# A helical minibinder against a Bacteroidota DUF1599 protein

The target was a DUF1599 domain-containing protein from a Bacteroidota bacterium: MGALPNSGQAFLTRTFVVVLPPAYEDWARQAQAVFRAKRNQYGESWAELSFPSLVDLLYIKAQRIRTLLQQGGRPATGESPLHDWLALANYAALAALHLTDGYNHSHIEEGLATLHQEAQALLERKNADYGGAWRHMRPLAFIEFILMKLARIRQMDGDLPQNAPTIRDNLLDIINYAFLYLVRYGDTSVAA

The starting design was a 64-residue minibinder: MKSVDERIEILKNSKPKDLDELISLIEKIFFEFVGETGLETEEAQEEEVELMSKMVKVFKEFMQ

Predicted structure:
Amino acid sequence: MGALPNSGQAFLTRTFVVVLPPAYEDWARQAQAVFRAKRNQYGESWAELSFPSLVDLLYIKAQRIRTLLQQGGRPATGESPLHDWLALANYAALAALHLTDGYNHSHIEEGLATLHQEAQALLERKNADYGGAWRHMRPLAFIEFILMKLARIRQMDGDLPQNAPTIRDNLLDIINYAFLYLVRYGDTSVAA
Amino acid sequence: MKSVDERIEILKNSKPKDLDELISLIEKIFFEFVGETGLETEEAQEEEVELMSKMVKVFKEFMQ
């Protein structure tokens, strides 16, 4: 347990070499395209949703996804379930932007792209520790982790100034779980 | 390799100070299990489901 040069620290030196797949960036671009389409359709009112409303919408989407997965995961209406995962990523990004110093609605698309770069950097650090475990994860595992992060955010949002950095990191984790699901189960050629 | 029950005992005995610590440990335990097994057998795939279910139960109990 002490400062052993070769035994107590050995597990910290063993790392998996994990390559972030190229499809991750493709899904980030798709999320940005969906964001632009929603903004064009609804104007600025969509981008101006309050932080608590965004958290509520995240919960609604995540719970719907979990219910569908528990029922066998088949889309009965013909609408792609992938749109719900892209919506999760976009609502989480908007919520994180509300917690970002210097955020300006007039530069929201640039802010979104920068936030995606931050999320990717965080994922690359965590991926080195976890050895690409997401490649084997079932859909339900992704959504349960997202719901755990959302529960934590709701616990903290009563003291937003003090808790904002931690909440923001949890939102980045939600973005990344959504994108990793899309990488594993999505097909970028059919996503609209 | 640790059993699902042993991993749950590790989780329960960790005594995390807050929900952030608990979630991080759940992620670590789950990802270590997935990395060790590769989920290559039906038994490992069944154990994945059991492990996640029990970890969610621990999470919900902590929330009380």

The site was mostly helical, with a hydrophobic centre formed by target Ala141, Phe145 and Met148. Target Lys149, Arg152 and Gln155 lay toward one end, and Tyr130, His136 and Arg138 toward the other. The binder covered this surface with its second and third helices.

All structures and binding effects here were computed, and none is an experimental finding. Each variant was compared with the best design up to that point, called the reference.

## Helix 3 and the Arg152 end of the site

In the calculations, Ser53Arg appeared to boost binding. Neither serine nor arginine at this helix 3 position kept a steady contact with the target, so the contacts did not explain the gain. The substitution was carried forward into the new reference.

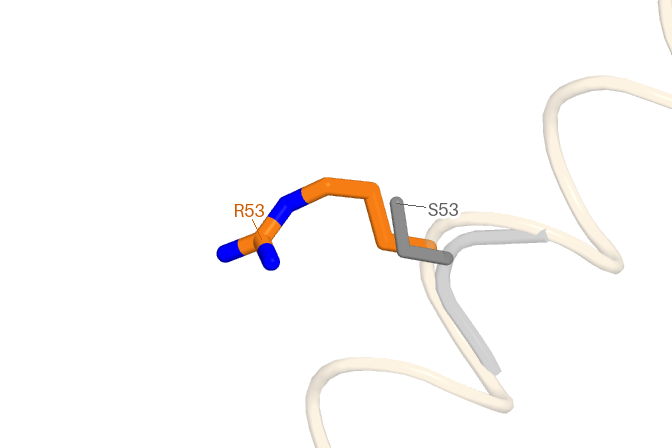
Ser53Arg, with the old side chain in gray and the new in orange; target residues, blue in the close-ups, are too distant to appear here. In every panel, a dashed line is a polar contact in that particular model; the text goes by what most predictions agree on, which may be fewer bonds.

When Phe59Leu was applied, predicted binding went down. The phenylalanine, on helix 3, had rested against target Met148 and Ala151, whereas leucine kept only Met148. The smaller side chain probably could not span the same hydrophobic patch.

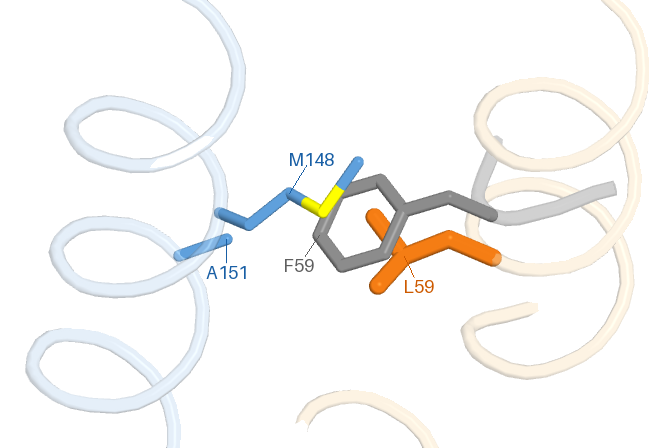
Phe59Leu beside target Met148 and Ala151.

Following Leu19His, the binder was expected to hold the target less tightly. Leu19, on helix 2, lay against target Arg152 and Gln155. Histidine kept those neighbours and added a hydrogen bond to Gln155, while binder Val56 picked up target Met148. The contacts alone did not account for the loss, though the hydrogen bond may not have repaid the cost of partly burying a polar ring.

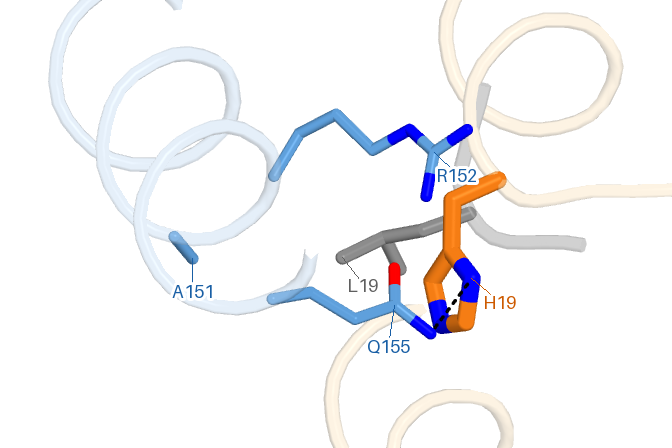
Leu19His with target Ala151, Arg152 and Gln155.

With Leu19Glu, the modelled binder appeared to bind far less tightly. A carboxylate near target Arg152 might have looked attractive, but no reliable bound arrangement emerged, so there were no new contacts to inspect. Arginine and glutamine both have aliphatic stems, and leucine may have suited those better than a charged group did.

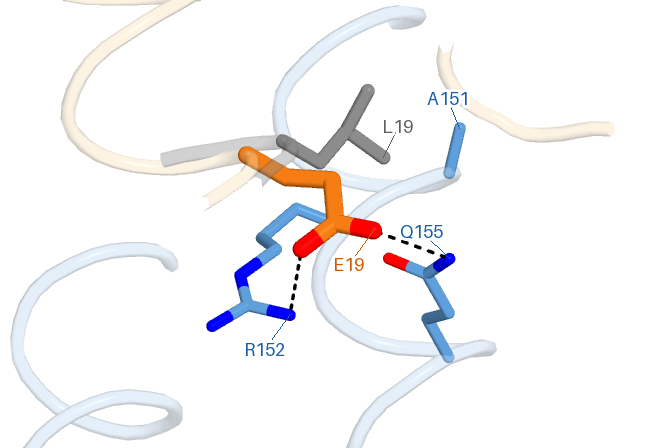
Leu19Glu near target Ala151, Arg152 and Gln155.

## The hydrophobic centre and its borders

The predicted effect of Ile26Ala on binding was about neutral. The helix 2 isoleucine had packed against target Phe145 and Met148, while alanine only grazed Phe145. Elsewhere, binder Lys28 gained contact with target Tyr130, and binder Phe31 lost contact with target Phe145. A small readjustment may have offset the missing bulk. The reference kept isoleucine.

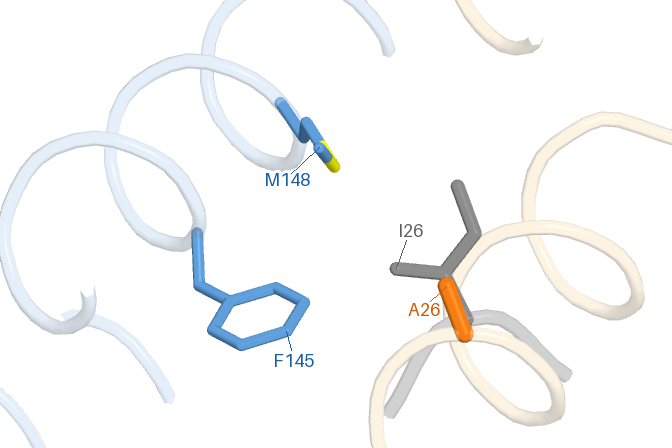
Ile26Ala opposite target Phe145 and Met148.

In the predictions, Leu19Tyr appeared to compromise binding. Leucine's fit against target Arg152 and Gln155 gave way to an uncertain geometry. A large, rigid ring may have been awkward here, although no trustworthy structure was available to confirm that.

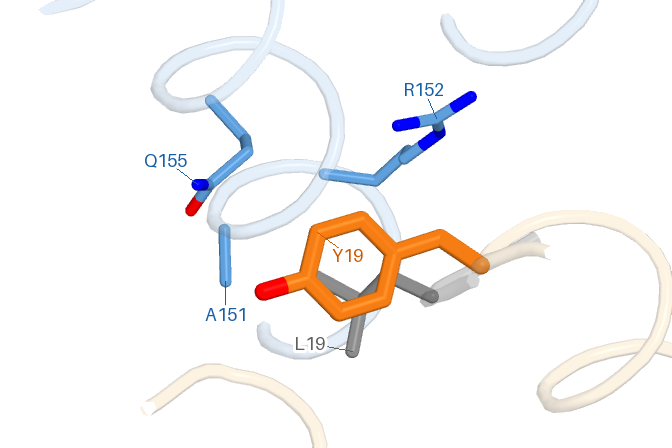
Leu19Tyr alongside target Ala151, Arg152 and Gln155.

Once Gln45Leu was introduced, computed binding fell sharply. The helix 3 glutamine had only brushed target Arg138, and the leucine variant could not be placed with confidence. So light a contact hardly explained so large a loss. One possibility was that the neighbourhood of the guanidinium group needed a side chain able to form hydrogen bonds.

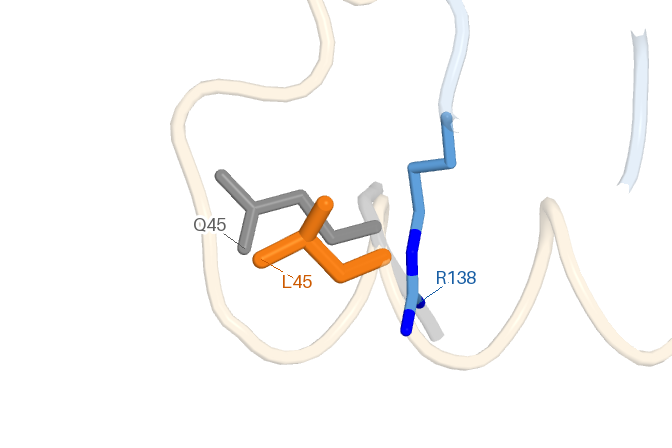
Gln45Leu next to target Arg138.

After Phe59Val, the binder was predicted to bind less tightly. Like leucine, valine retained target Met148 and lost Ala151. Hydrophobic character alone therefore seemed insufficient, and the reach and shape of the phenyl ring probably mattered.

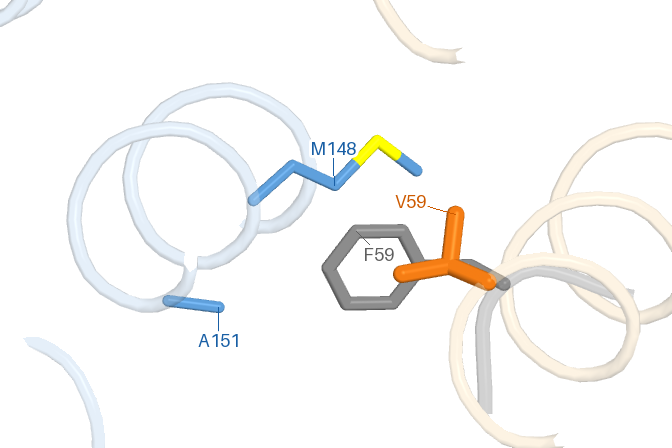
Phe59Val with target Met148 and Ala151.

With Val56Ala, the binder appeared to grip the target less firmly in the model. The helix 3 valine had leaned on target Glu144, whereas alanine made only glancing contact with Glu144 and Met148. Removing valine's methyl groups likely left this part of the interface loosely filled.

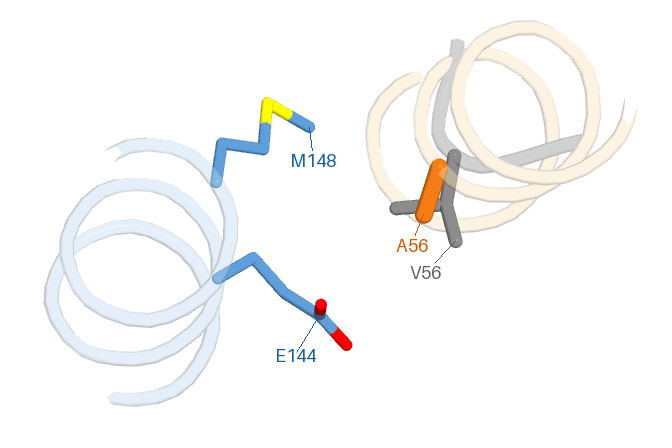
Val56Ala facing target Glu144 and Met148.

The computed effect of Leu19Asp on binding was strongly negative. As with glutamate, no dependable binding geometry replaced the leucine's packing against target Arg152 and Gln155. Similar results from acids of different length suggested that the trouble lay in the charge more than the reach.

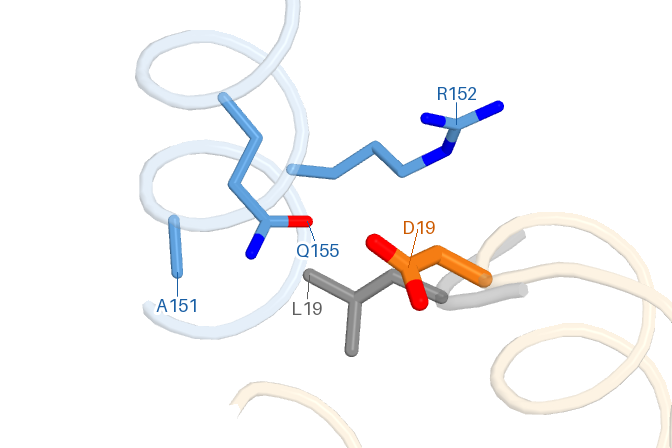
Leu19Asp near target Ala151, Arg152 and Gln155.

## The edge around His136 and Arg138

As modelled, Val34Arg appeared to weaken binding. The helix 2 valine had nestled against target Ala133 and His136, but how the arginine variant would sit remained unresolved. A long, charged side chain may have been hard to accommodate where a compact nonpolar one had fitted.

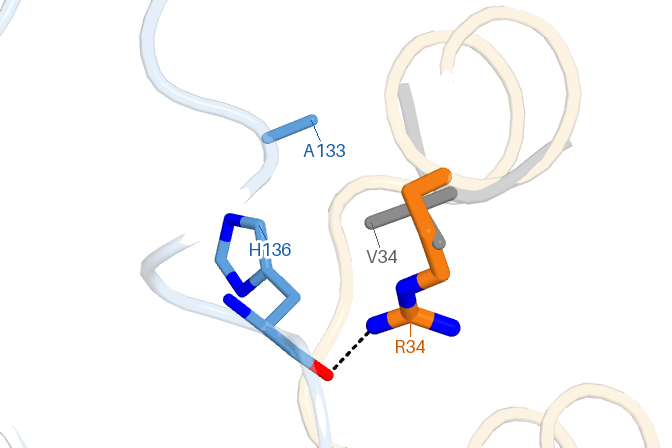
Val34Arg beside target Ala133 and His136.

When Val49Asp was applied, predicted binding went up by a large margin. In the reference, this helix 3 valine had scarcely reached target Arg138, whereas aspartate packed against it and formed a salt bridge. The neighbours adjusted too. Binder Gln45 settled against Arg138, and binder Glu48 gave up its own salt bridge to that arginine, gaining a hydrogen bond to its backbone and contact with target Met137.

The benefit probably came from this whole arrangement, in which aspartate took over the charge pairing while Glu48 engaged the loop's main chain. The variant, carrying Val49Asp/Ser53Arg, became the reference.

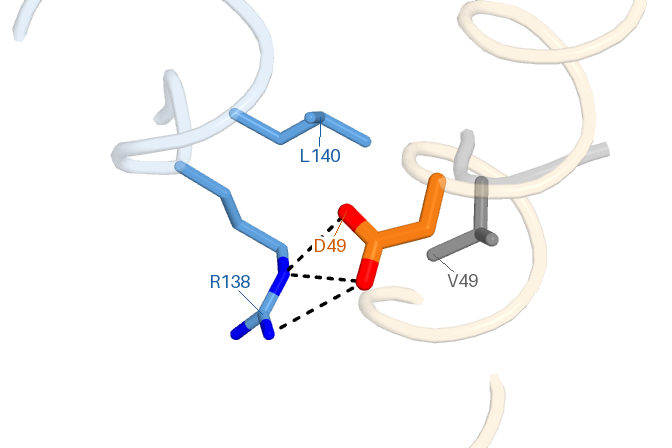
Val49Asp with target Arg138 and Leu140.

## Around Lys149, Ala151 and Arg152

Following Met63Leu, the binder was expected to bind about as tightly as the reference. The methionine, near the end of helix 3, had only skimmed target Ala151, and leucine made no lasting contact. There was apparently little to lose, and methionine stayed.

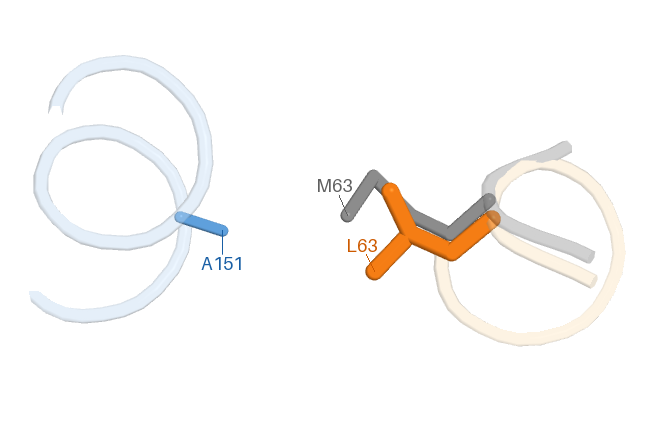
Met63Leu and target Ala151.

With Asp20Glu, the modelled binder appeared to bind about equally well. The helix 2 aspartate had both packed against target Arg152 and formed a salt bridge with it. Glutamate lost the packing but preserved the bridge, suggesting that this charge pair tolerated an extra methylene. The reference was unchanged.

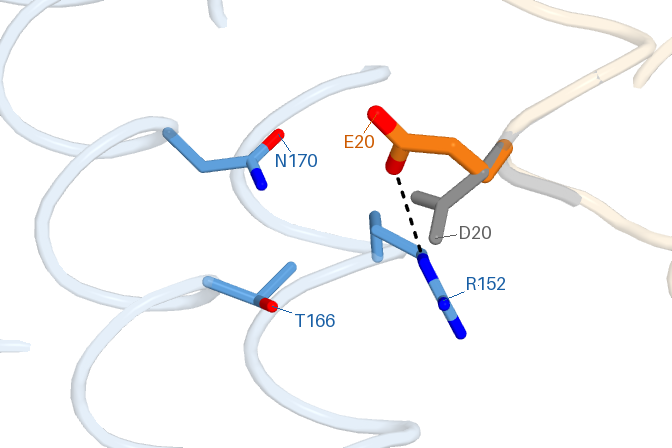
Asp20Glu with target Arg152, Thr166 and Asn170.

The predicted effect of Glu27Asp on binding was large and negative. From helix 2, the glutamate had lain against target Phe145, formed a salt bridge with Lys149 and hydrogen-bonded to Tyr177. Aspartate lost the polar interactions and merely grazed target Tyr130 and Phe145, while binder Phe31 also lost its packing against Phe145. Since the charge was the same, the shorter side chain most likely left the carboxylate out of reach of its partners.

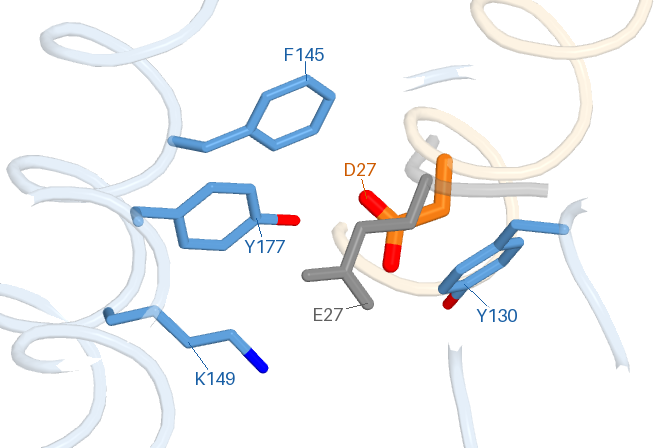
Glu27Asp among target Tyr130, Phe145, Lys149 and Tyr177.

In the calculations, Leu19Met appeared to be roughly neutral, and it was not adopted. Methionine lay against target Arg152 and Gln155 just as leucine had. Set beside the histidine, tyrosine and acidic variants, this suggested a preference for a nonpolar, nonaromatic side chain of about leucine's size.

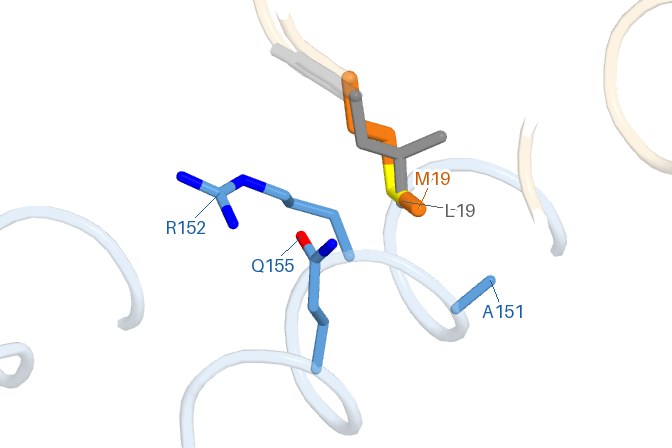
Leu19Met beside target Ala151, Arg152 and Gln155.

When Phe59Tyr was introduced, computed binding dropped. Tyrosine kept target Met148 but lost Ala151, as leucine and valine had. The added hydroxyl may have shifted the ring or resisted burial. Every replacement tried here thus pointed to the value of covering Met148 and Ala151 together.

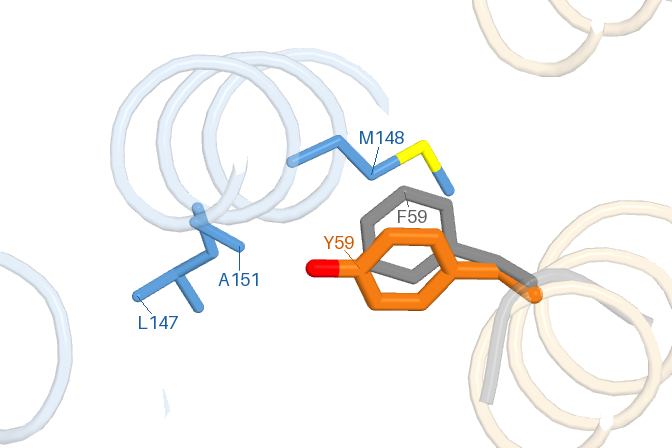
Phe59Tyr with target Leu147, Met148 and Ala151.

## The interface as a whole

The best design was Val49Asp/Ser53Arg, predicted to bind far better than the starting design and with a confidently modelled interface. Its sequence was: MKSVDERIEILKNSKPKDLDELISLIEKIFFEFVGETGLETEEAQEEEDELMRKMVKVFKEFMQ

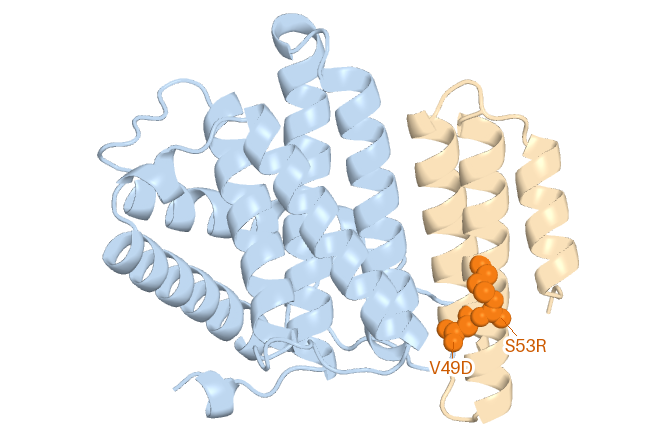
The final complex, with the target in pale blue, the binder in pale orange and the Val49Asp/Ser53Arg side chains as orange spheres.

The predictions favored a hydrophobic centre flanked by well-placed acids. Binder Ile23, Phe30, Phe31 and Met52 covered the surface around target Phe145 and Met148, although none was tested by substitution. Around them, the preferred side chains were phenylalanine at binder position 59, leucine or methionine at 19, and valine rather than alanine at 56 or arginine at 34. Positions 26 and 63 tolerated the changes tried, and arginine was favored at 53 without any steady target contact.

Among the binder's polar residues, the models called for the full length of glutamate at 27, reaching target Lys149 and Tyr177, while either acid served at 20 opposite target Arg152. The target's Arg138 loop was best met by binder Asp49, together with Glu48 and a hydrogen-bonding Gln45. Binder Lys60 remained close to the like charge of target Arg66, a possible liability that went untested. Above all, the predictions favored giving Arg138 an acidic partner at position 49, and avoiding an acid at 19, leucine at 45 or a shortened side chain at 27.